# Tuning a nanobody against Protein yippee-like

The starting design is a 124-residue nanobody, and its target is Protein yippee-like from Basidiomycota, or possibly one domain of it. All structures and binding changes described here are computational predictions, not laboratory observations.

Target sequence: MGLKHLEYLAVPSTLTNGKVFGCRRCKTHLTTSEQIESKNFNGQHGRAYLFTNVVNICTGPAEDRPMTTGLHTVRDVMCAKCGETLGWKYDKAYEANQKYKEGKFILERAMWTDVQ

Starting nanobody: DVQLVESGGGLVQAGGSLRLSCAASGFTFSSYVMYWGRQAPGKGREWVSGINADGSATAYASSVKGRFTISRDNAKNTLYLQMNNLKPEDTALYYCARILEDGGGDGDFPKFHWGQGTQVTVSS

The predicted pose of the binder on its target:
């Protein structure tokens, strides 16, 4: 058994509209509103947001999947504390106009919540 | 008037090979990412393989990687699936597919226009 140190996120007081988002089940911090790149995505459970960076997650194996915008290699993203599946990470986009997604994360809106 | 017509299915012994073809019409084939999917008895439809519009990149479900090869001939508007080292669990109705344009966001679970399918049965 190894103890993992989960990251604590805080939004500076100078950001009046900043928010910390956490896992809907266990409230573990995942990302912040500053990391939102797009709100115009969809997942299995409805609306999903694209985030530049997330923390306190584990990833599954890389898998190729067809998407509305073409072929991608993705990994499932799970909460590191409770194991809840939250979305996916884009490893590779096969269409040139989709490469902006590489290295970024989708979290399905239903799987996270405001935690501060 | 999108039409996708699959052929090449049949009965084959485990370890054997088949090559599937899909004749496409009613759209500019060379402009679309194309897919193969399959539906085994009692299961939902699943994707198998995909290939980008110019054929330069391919992707495979983990269950078929290394055994199946997708290809396309854009001059003939034809999509292919070479299936080698077939296993009984590959038994399914195999479908050629083009993605539907649904007007949604930047990344959705895909919706497909499917062909009628060609049956592949692998005996043990």

Residues are numbered sequentially along each chain, without an antibody numbering scheme.

The nanobody's first two binding loops, CDR1 and CDR2, work with its framework to cover one patch of the target. Binder residues Val33, Tyr35, Trp47 and Ala59 gather around the target's strand residues Asp64, Pro66 and Leu71. Binder Ala57 rests on target Tyr94, and binder Lys65 forms a salt bridge with target Asp64.

The long third loop, CDR3, extends the interface. Its Asp106, Asp108 and Phe109 meet target loop residues Phe41, Asn42 and Gln44, respectively, while its Ile99, Pro110 and Phe112 lie along target Pro66 to Thr68.

Each mutant is built from and compared with the best design so far, called the parent.

## Glycine 107 to asparagine, proline 110 to alanine

In CDR3, Gly107 grazes target Phe41, Asn42, Thr69 and Tyr90, and Pro110 sits against target Pro66 and Met67. The binder carrying asparagine and alanine in their place is predicted to underperform the parent.

The mutant cannot be placed reliably on the target. Losing glycine's freedom or proline's rigidity could alter the loop's shape, and neither substitution is kept.

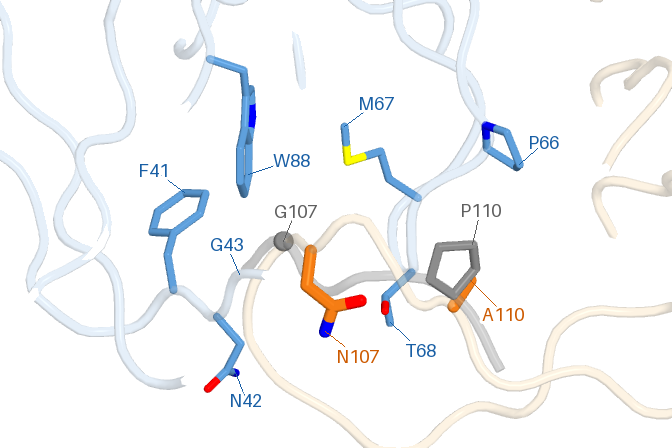
Glycine 107 to asparagine and proline 110 to alanine, overlaid on the parent's pose near Asn42, Pro66 and Met67, with old side chains gray, new ones orange and target residues blue. Only one of the repeated predictions is pictured each time, with dashes for its possible hydrogen bonds; the text follows the consensus of the predictions, so the two can differ.

## Glycine 50 to isoleucine

Gly50 in CDR2 makes only faint contact with target Leu71. The isoleucine variant shows reduced predicted binding and is set aside.

Its position on the target is uncertain, but a branched side chain may simply not fit where there was only a hydrogen.

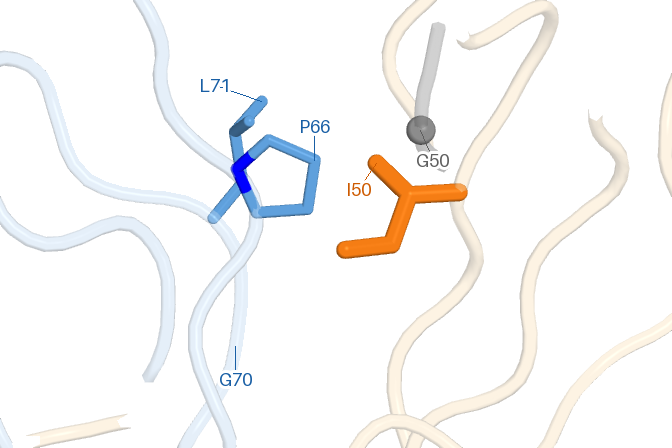
Glycine 50 to isoleucine, with target Pro66, Gly70 and Leu71.

## Alanine 57 to asparagine

Ala57, also in CDR2, leans on target Tyr94. The model says asparagine here weakens the interface, so the parent stands.

No dependable structure emerges. A larger, polar group may be hard to accommodate beside the tyrosine ring.

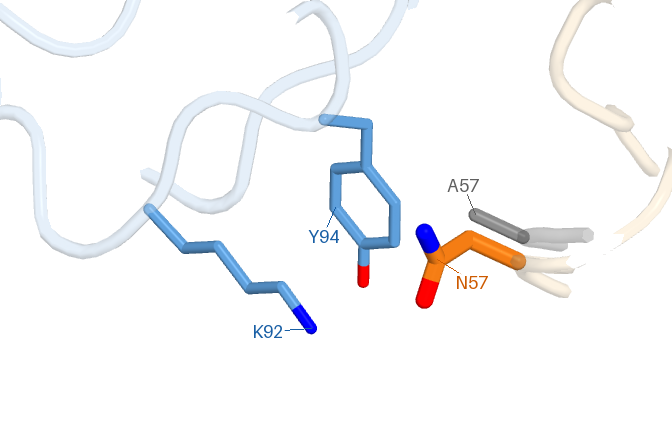
Alanine 57 to asparagine, with target Lys92 and Tyr94.

## Asparagine 52 to lysine, isoleucine 99 to tyrosine

CDR2's Asn52 brushes target Leu71, Tyr94 and Glu95, while CDR3's Ile99 contacts target Thr68. With lysine and tyrosine substituted, the prediction is for probably looser binding than the parent's.

The new contacts are unresolved. Both side chains grow and one gains a charge, so either could be responsible. Both are dropped.

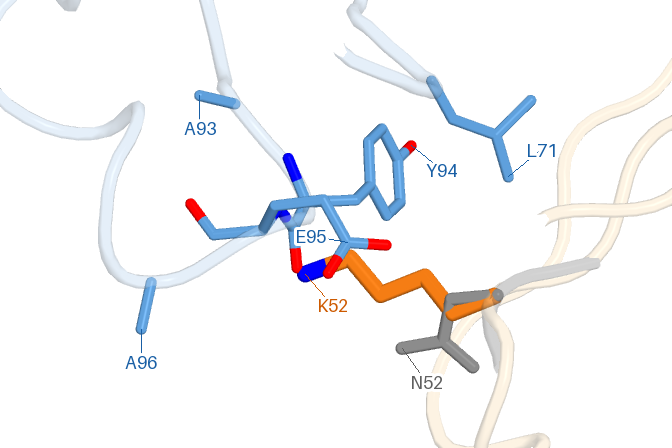
Asparagine 52 to lysine, overlaid on the parent's pose near target Leu71, Tyr94 and Glu95.

## Aspartate 108 to tryptophan

Asp108 in CDR3 lies against target Asn42. Changing it to tryptophan pushes predicted binding upward, and this mutant becomes the parent.

Trp108 makes a backbone-to-backbone hydrogen bond with target Asn42 and nestles among Gly43, Gln44, Arg65, Met67, Val74 and Trp88. Nearby, binder Gly104 and Gly107 gain backbone hydrogen bonds to target Asn42 and Thr68, respectively. The broad indole ring probably fills a partly hydrophobic pocket that a short, charged aspartate cannot, steadying the loop around it.

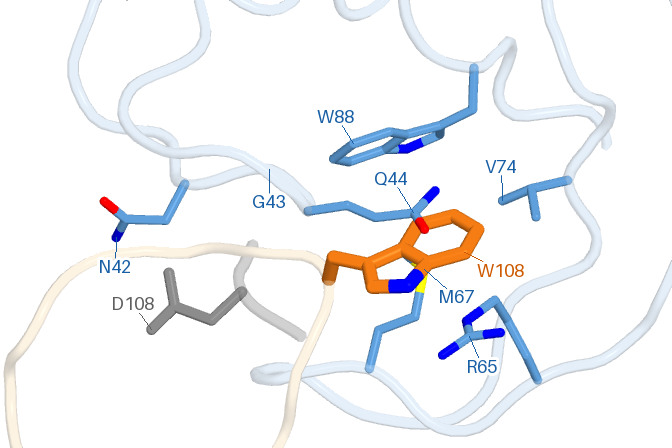
Aspartate 108 to tryptophan, with target Asn42, Gln44, Arg65, Met67, Val74 and Trp88.

## Glycine 107 to phenylalanine

The backbone of binder Gly107 now hydrogen-bonds with target Thr68. Swapping in phenylalanine is expected to leave a much weaker binder, so glycine stays.

The model finds no convincing arrangement for this mutant. With the two backbones so close, there is probably little room for a side chain.

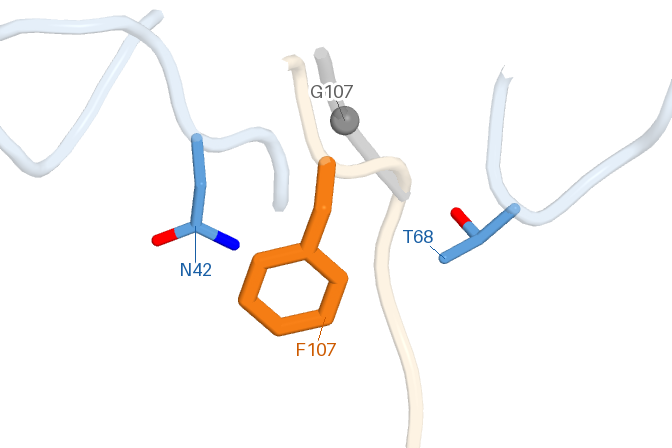
Glycine 107 to phenylalanine, with target Asn42 and Thr68.

## Tryptophan 108 to aspartate, proline 110 to threonine

Binder Trp108 occupies its pocket, and Pro110 still covers target Pro66 and Met67. The binder carrying aspartate and threonine here falls far short of the parent in predicted binding and is discarded.

Its contacts cannot be assigned. Undoing the tryptophan's gain likely explains part of the loss, but threonine's share is unknown.

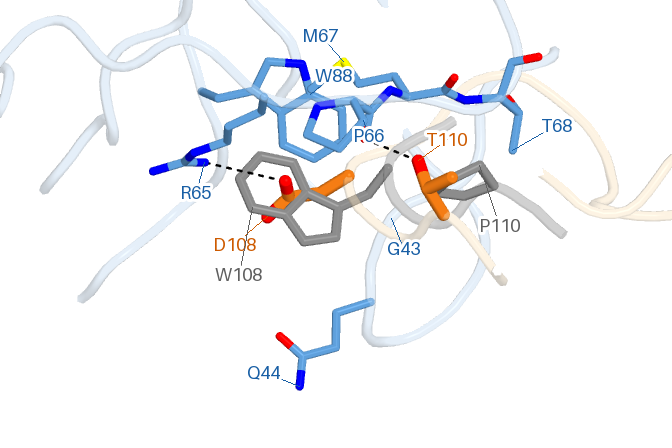
Tryptophan 108 to aspartate and proline 110 to threonine, with target Gln44, Pro66, Met67 and Trp88.

## Glycine 105 to proline

Gly105 in CDR3 only skims target Asn40, Asn42 and Thr68. The proline variant shows improved computed binding and takes over as parent.

Pro105 settles against target Asn40, Phe41 and Asn42, although binder Gly104 loses its hydrogen bond to Asn42. The ring's added surface, perhaps with some stiffening of a glycine-rich loop, seems to outweigh that loss.

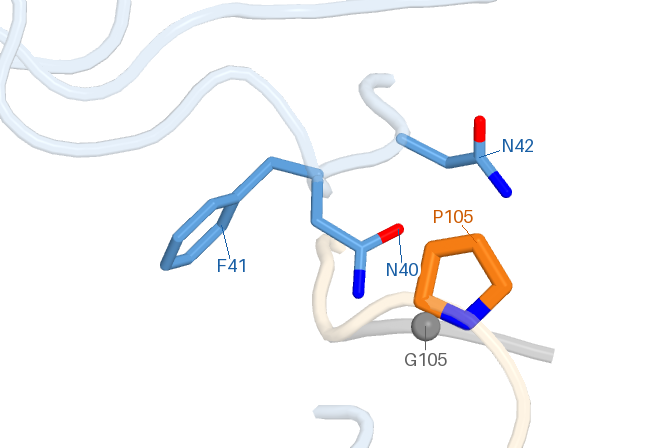
Glycine 105 to proline, with target Asn40, Phe41 and Asn42.

## Aspartate 106 to isoleucine, tryptophan 108 to glutamine

In this parent, binder Asp106 pairs its backbone with those of target Asn40 and Asn42, touches Phe41, hydrogen-bonds to Thr69 and forms a salt bridge with Lys101. Binder Trp108 fills its pocket and has a backbone hydrogen bond to target Arg65. According to the model, substituting isoleucine and glutamine greatly weakens the interface.

No reliable pose results. The pair removes both a charge and an aromatic anchor, each a plausible cost, and neither substitution goes forward.

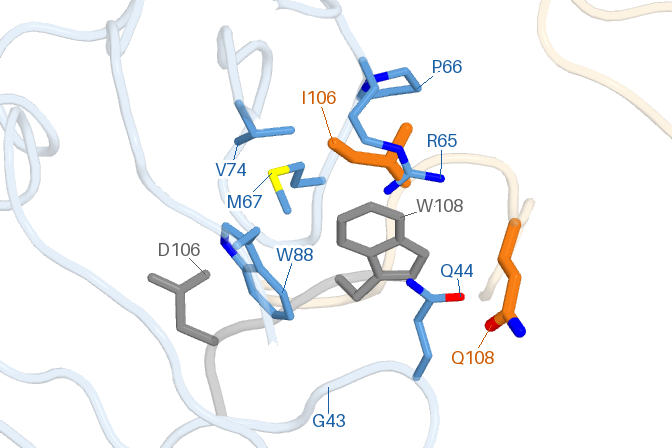
Tryptophan 108 to glutamine and aspartate 106 to isoleucine, overlaid on the parent's pose near target Gln44, Arg65, Met67 and Trp88.

## Proline 105 to tyrosine, aspartate 106 to threonine

These CDR3 neighbors hold the target's Asn40 to Asn42 stretch, with Asp106 also reaching Thr69 and Lys101. The tyrosine and threonine mutant is flagged in the prediction as probably far looser, so the parent remains.

Its placement is unclear. Threonine cannot supply a salt bridge and tyrosine lacks proline's backbone constraint, so either or both may matter.

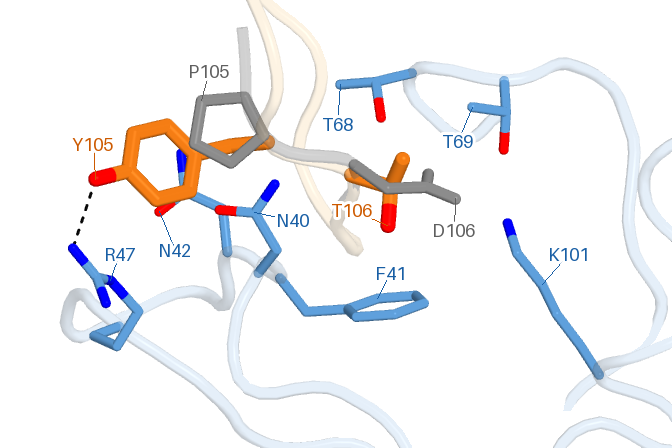
Aspartate 106 to threonine and proline 105 to tyrosine, with target Asn40, Phe41, Asn42, Thr69 and Lys101.

## Valine 33 to isoleucine, phenylalanine 109 to arginine

Val33 in CDR1 contacts target Leu71 and Glu95. Phe109 in CDR3 rests on target Gln44 and has a backbone hydrogen bond to Thr68. Together, isoleucine and arginine move predicted binding upward, and both are carried forward.

Ile33 meets target Gly70 and Glu95. Arg109 keeps the Thr68 bond and adds a hydrogen bond to the backbone of target Gln44, while binder Tyr35 gains one to the backbone of target Leu71. Arginine's long hydrogen-bond donor may suit this polar loop, but the gain cannot be credited to either substitution alone.

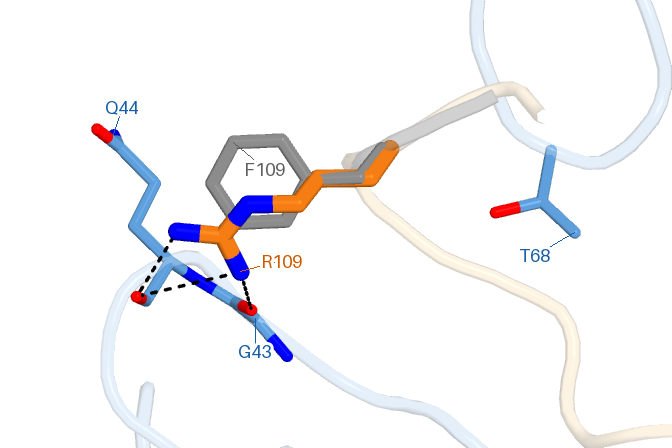
Phenylalanine 109 to arginine, with target Gly43, Gln44 and Thr68.

## Aspartate 106 to leucine, tryptophan 108 to histidine

Binder Asp106 still engages target Thr69 and Lys101, and Trp108 still lies against target Met67 and Trp88. Swapping in leucine and histidine is predicted to give a far weaker binder, which is not kept.

There is no trustworthy structure to inspect. Leucine resembles aspartate in shape but lacks its charge, and histidine offers a smaller, more polar ring than tryptophan. Either could contribute.

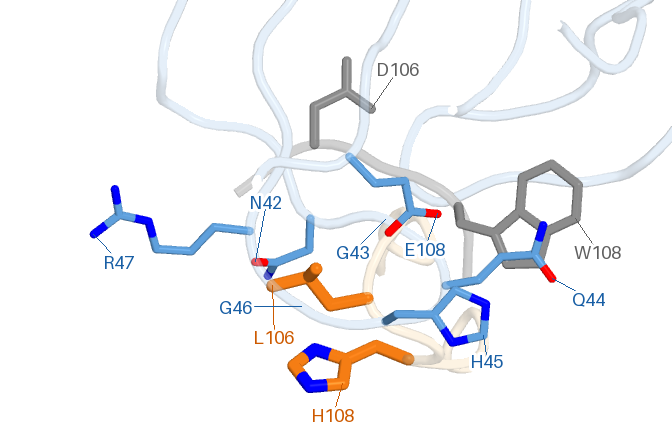
Aspartate 106 to leucine and tryptophan 108 to histidine, overlaid on the parent's pose near target Asn42, Gln44, His45 and Arg47.

## Tryptophan 108 to methionine

Here the only residue changed is binder Trp108, which spans target Gly43, Gln44, Arg65, Met67 and Trp88. The binder carrying methionine is computed to underperform the parent by a wide margin, so tryptophan stays.

Met108 retains the backbone bond with target Asn42 and contact with Gln44, Met67 and Trp88, but loses Gly43 and Arg65. Binder Arg109 also loses its hydrogen bonds to target Gln44 and Thr68. Hydrophobicity alone appears insufficient: the wide, rigid ring may both fill the pocket and position its neighbor.

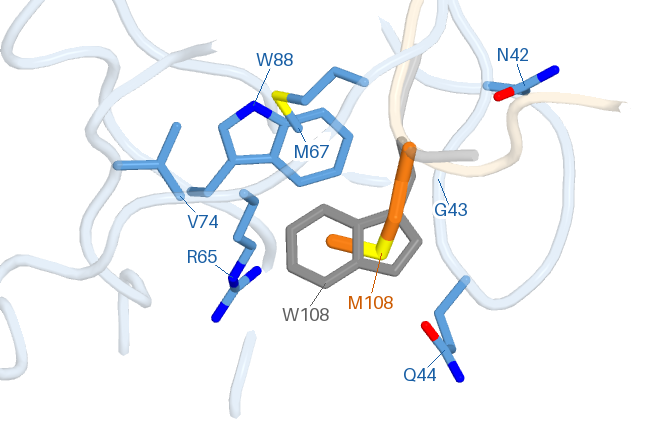
Tryptophan 108 to methionine, with target Gly43, Gln44, Arg65, Met67 and Trp88.

## Arginine 109 to glutamine, proline 110 to phenylalanine

Binder Arg109 hydrogen-bonds to target Gln44 and Thr68, and Pro110 lies on target Pro66 and Met67. The glutamine and phenylalanine variant shows sharply reduced predicted binding and is dropped.

The model cannot position it with confidence. Glutamine may lack arginine's reach, or phenylalanine may crowd the space that compact proline occupies.

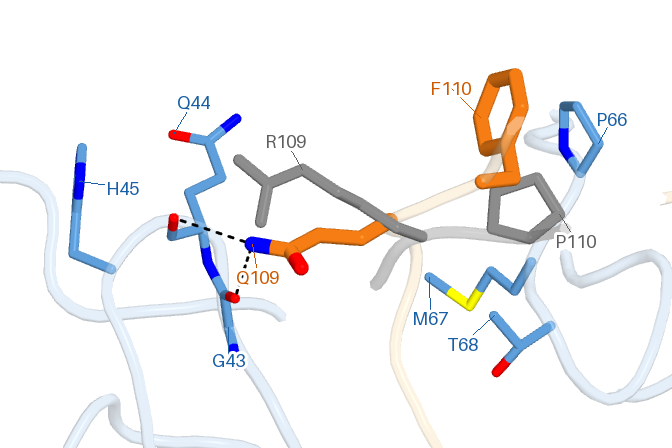
Proline 110 to phenylalanine and arginine 109 to glutamine, with target Gln44, Pro66, Met67 and Thr68.

## Alanine 59 to tyrosine, tryptophan 108 to tyrosine

CDR2's Ala59 touches target Asp64 and Leu71, while CDR3's Trp108 sits in its pocket. The model says tyrosine at both positions weakens the interface considerably, and the parent is retained.

The nanobody shifts on the target. Tyr59 contacts target Leu71 and Tyr94 and hydrogen-bonds to Glu95, while Tyr108 hydrogen-bonds to target Asp76 but gives up Met67 and the Asn42 backbone bond. Binder Tyr35 switches its hydrogen bond from target Leu71 to Met67, and binder Ala57 leaves target Tyr94. The new bonds apparently do not repay the disturbed fit, though either substitution could drive the shift.

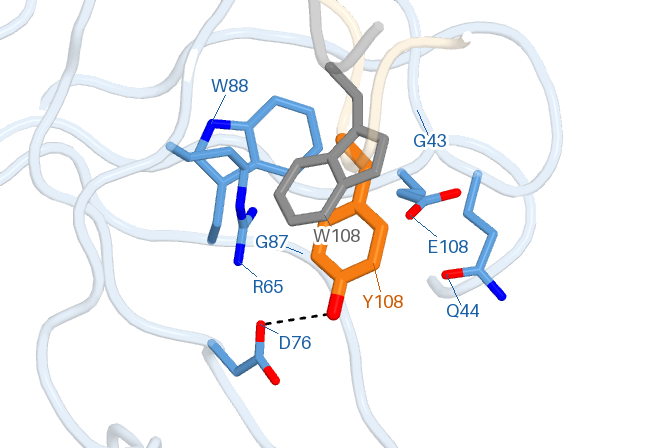
Tryptophan 108 to tyrosine, with target Gln44, Arg65, Asp76 and Trp88.

## Asparagine 52 to glutamate

Binder Asn52 now has just a glancing contact with target Tyr94. Glutamate here is flagged by the model as probably much looser than the parent, and is not adopted.

The old contact does not explain so large a loss, and the new ones are undetermined. Repulsion from nearby target Glu95 is one possibility.

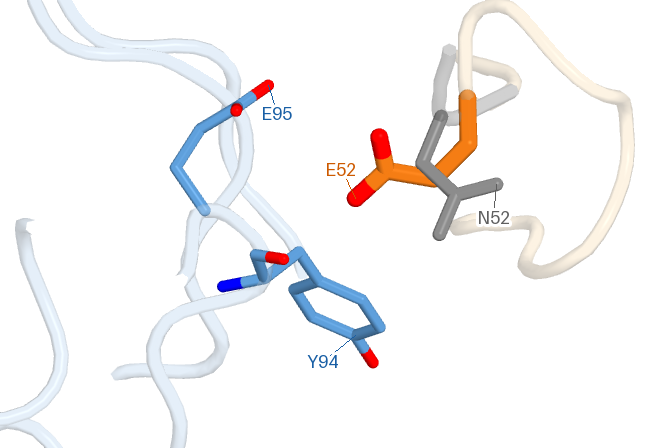
Asparagine 52 to glutamate, with target Tyr94 and Glu95.

## Alanine 57 to glycine

Binder Ala57 continues to rest on target Tyr94. Trimming it to glycine pushes computed binding upward, making this mutant the parent.

Gly57 scarcely reaches Tyr94, so added contact cannot explain the gain. Given the earlier asparagine result, this position may prefer minimal bulk or a more flexible backbone.

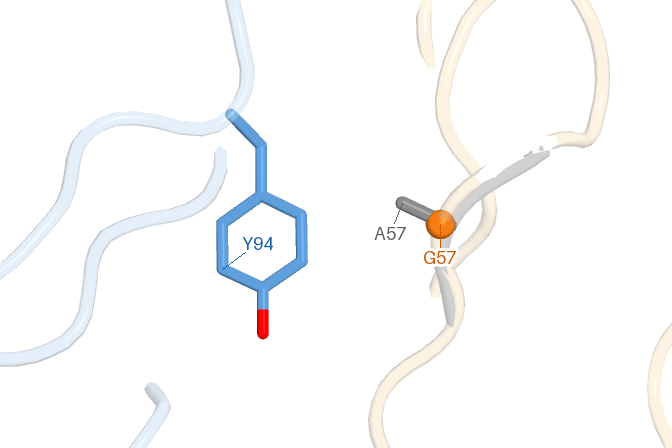
Alanine 57 to glycine, with target Tyr94.

## Asparagine 52 to valine

Binder Asn52 remains at the edge of target Tyr94. Swapping in valine is expected to leave about as good a binder as the parent, which stays in place.

Val52 makes fuller contact with Tyr94, but binder Tyr35 loses its hydrogen bond to the backbone of target Leu71. The two effects may roughly cancel.

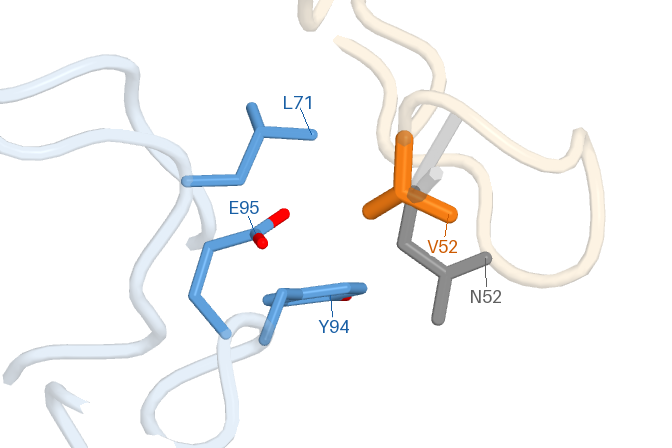
Asparagine 52 to valine, with target Leu71, Tyr94 and Glu95.

## The resulting design

The best design carries valine 33 to isoleucine, alanine 57 to glycine, glycine 105 to proline, aspartate 108 to tryptophan and phenylalanine 109 to arginine. It is predicted to bind far better than the start, with a confidently modelled interface.

Final nanobody: DVQLVESGGGLVQAGGSLRLSCAASGFTFSSYIMYWGRQAPGKGREWVSGINADGSGTAYASSVKGRFTISRDNAKNTLYLQMNNLKPEDTALYYCARILEDGGPDGWRPKFHWGQGTQVTVSS

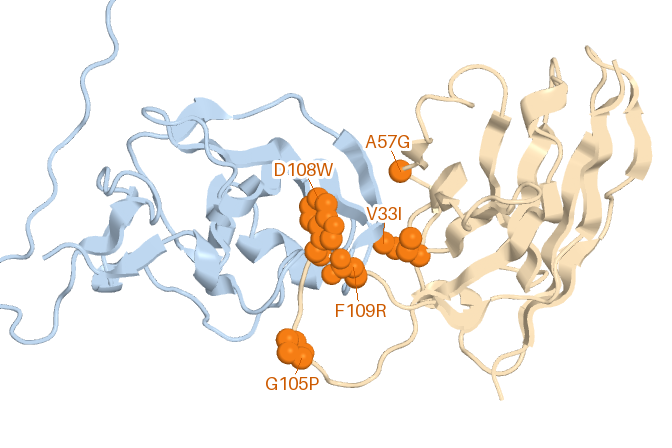
The whole final complex, with the target pale blue, the binder pale orange and side chains that differ from the start as orange spheres.

## What this target wants from a binder

The predictions favor a CDR3 that hydrogen-bonds its backbone to target Asn40, Asn42 and Thr68 and anchors a tryptophan at 108 among target Gln44, Arg65, Met67 and Trp88. Around that anchor, they favor rigid proline at binder position 105 and glycine at 107. The binder's Asp106, paired with target Lys101, its hydrogen-bonding Arg109 and its compact Pro110 also look worth keeping, although these positions were changed only in double mutants.

On the neighboring patch, the favored design uses Ile33, Tyr35, Trp47 and Ala59 to present hydrophobic and aromatic surface around target Asp64, Pro66 and Leu71. CDR2 does best with glycine at 50 and 57 and an uncharged residue at 52, either asparagine or valine.

The predictions argue against replacing the tryptophan at 108, even with hydrophobic methionine, against adding bulk at 50, 57 or 107, and against placing glutamate at 52.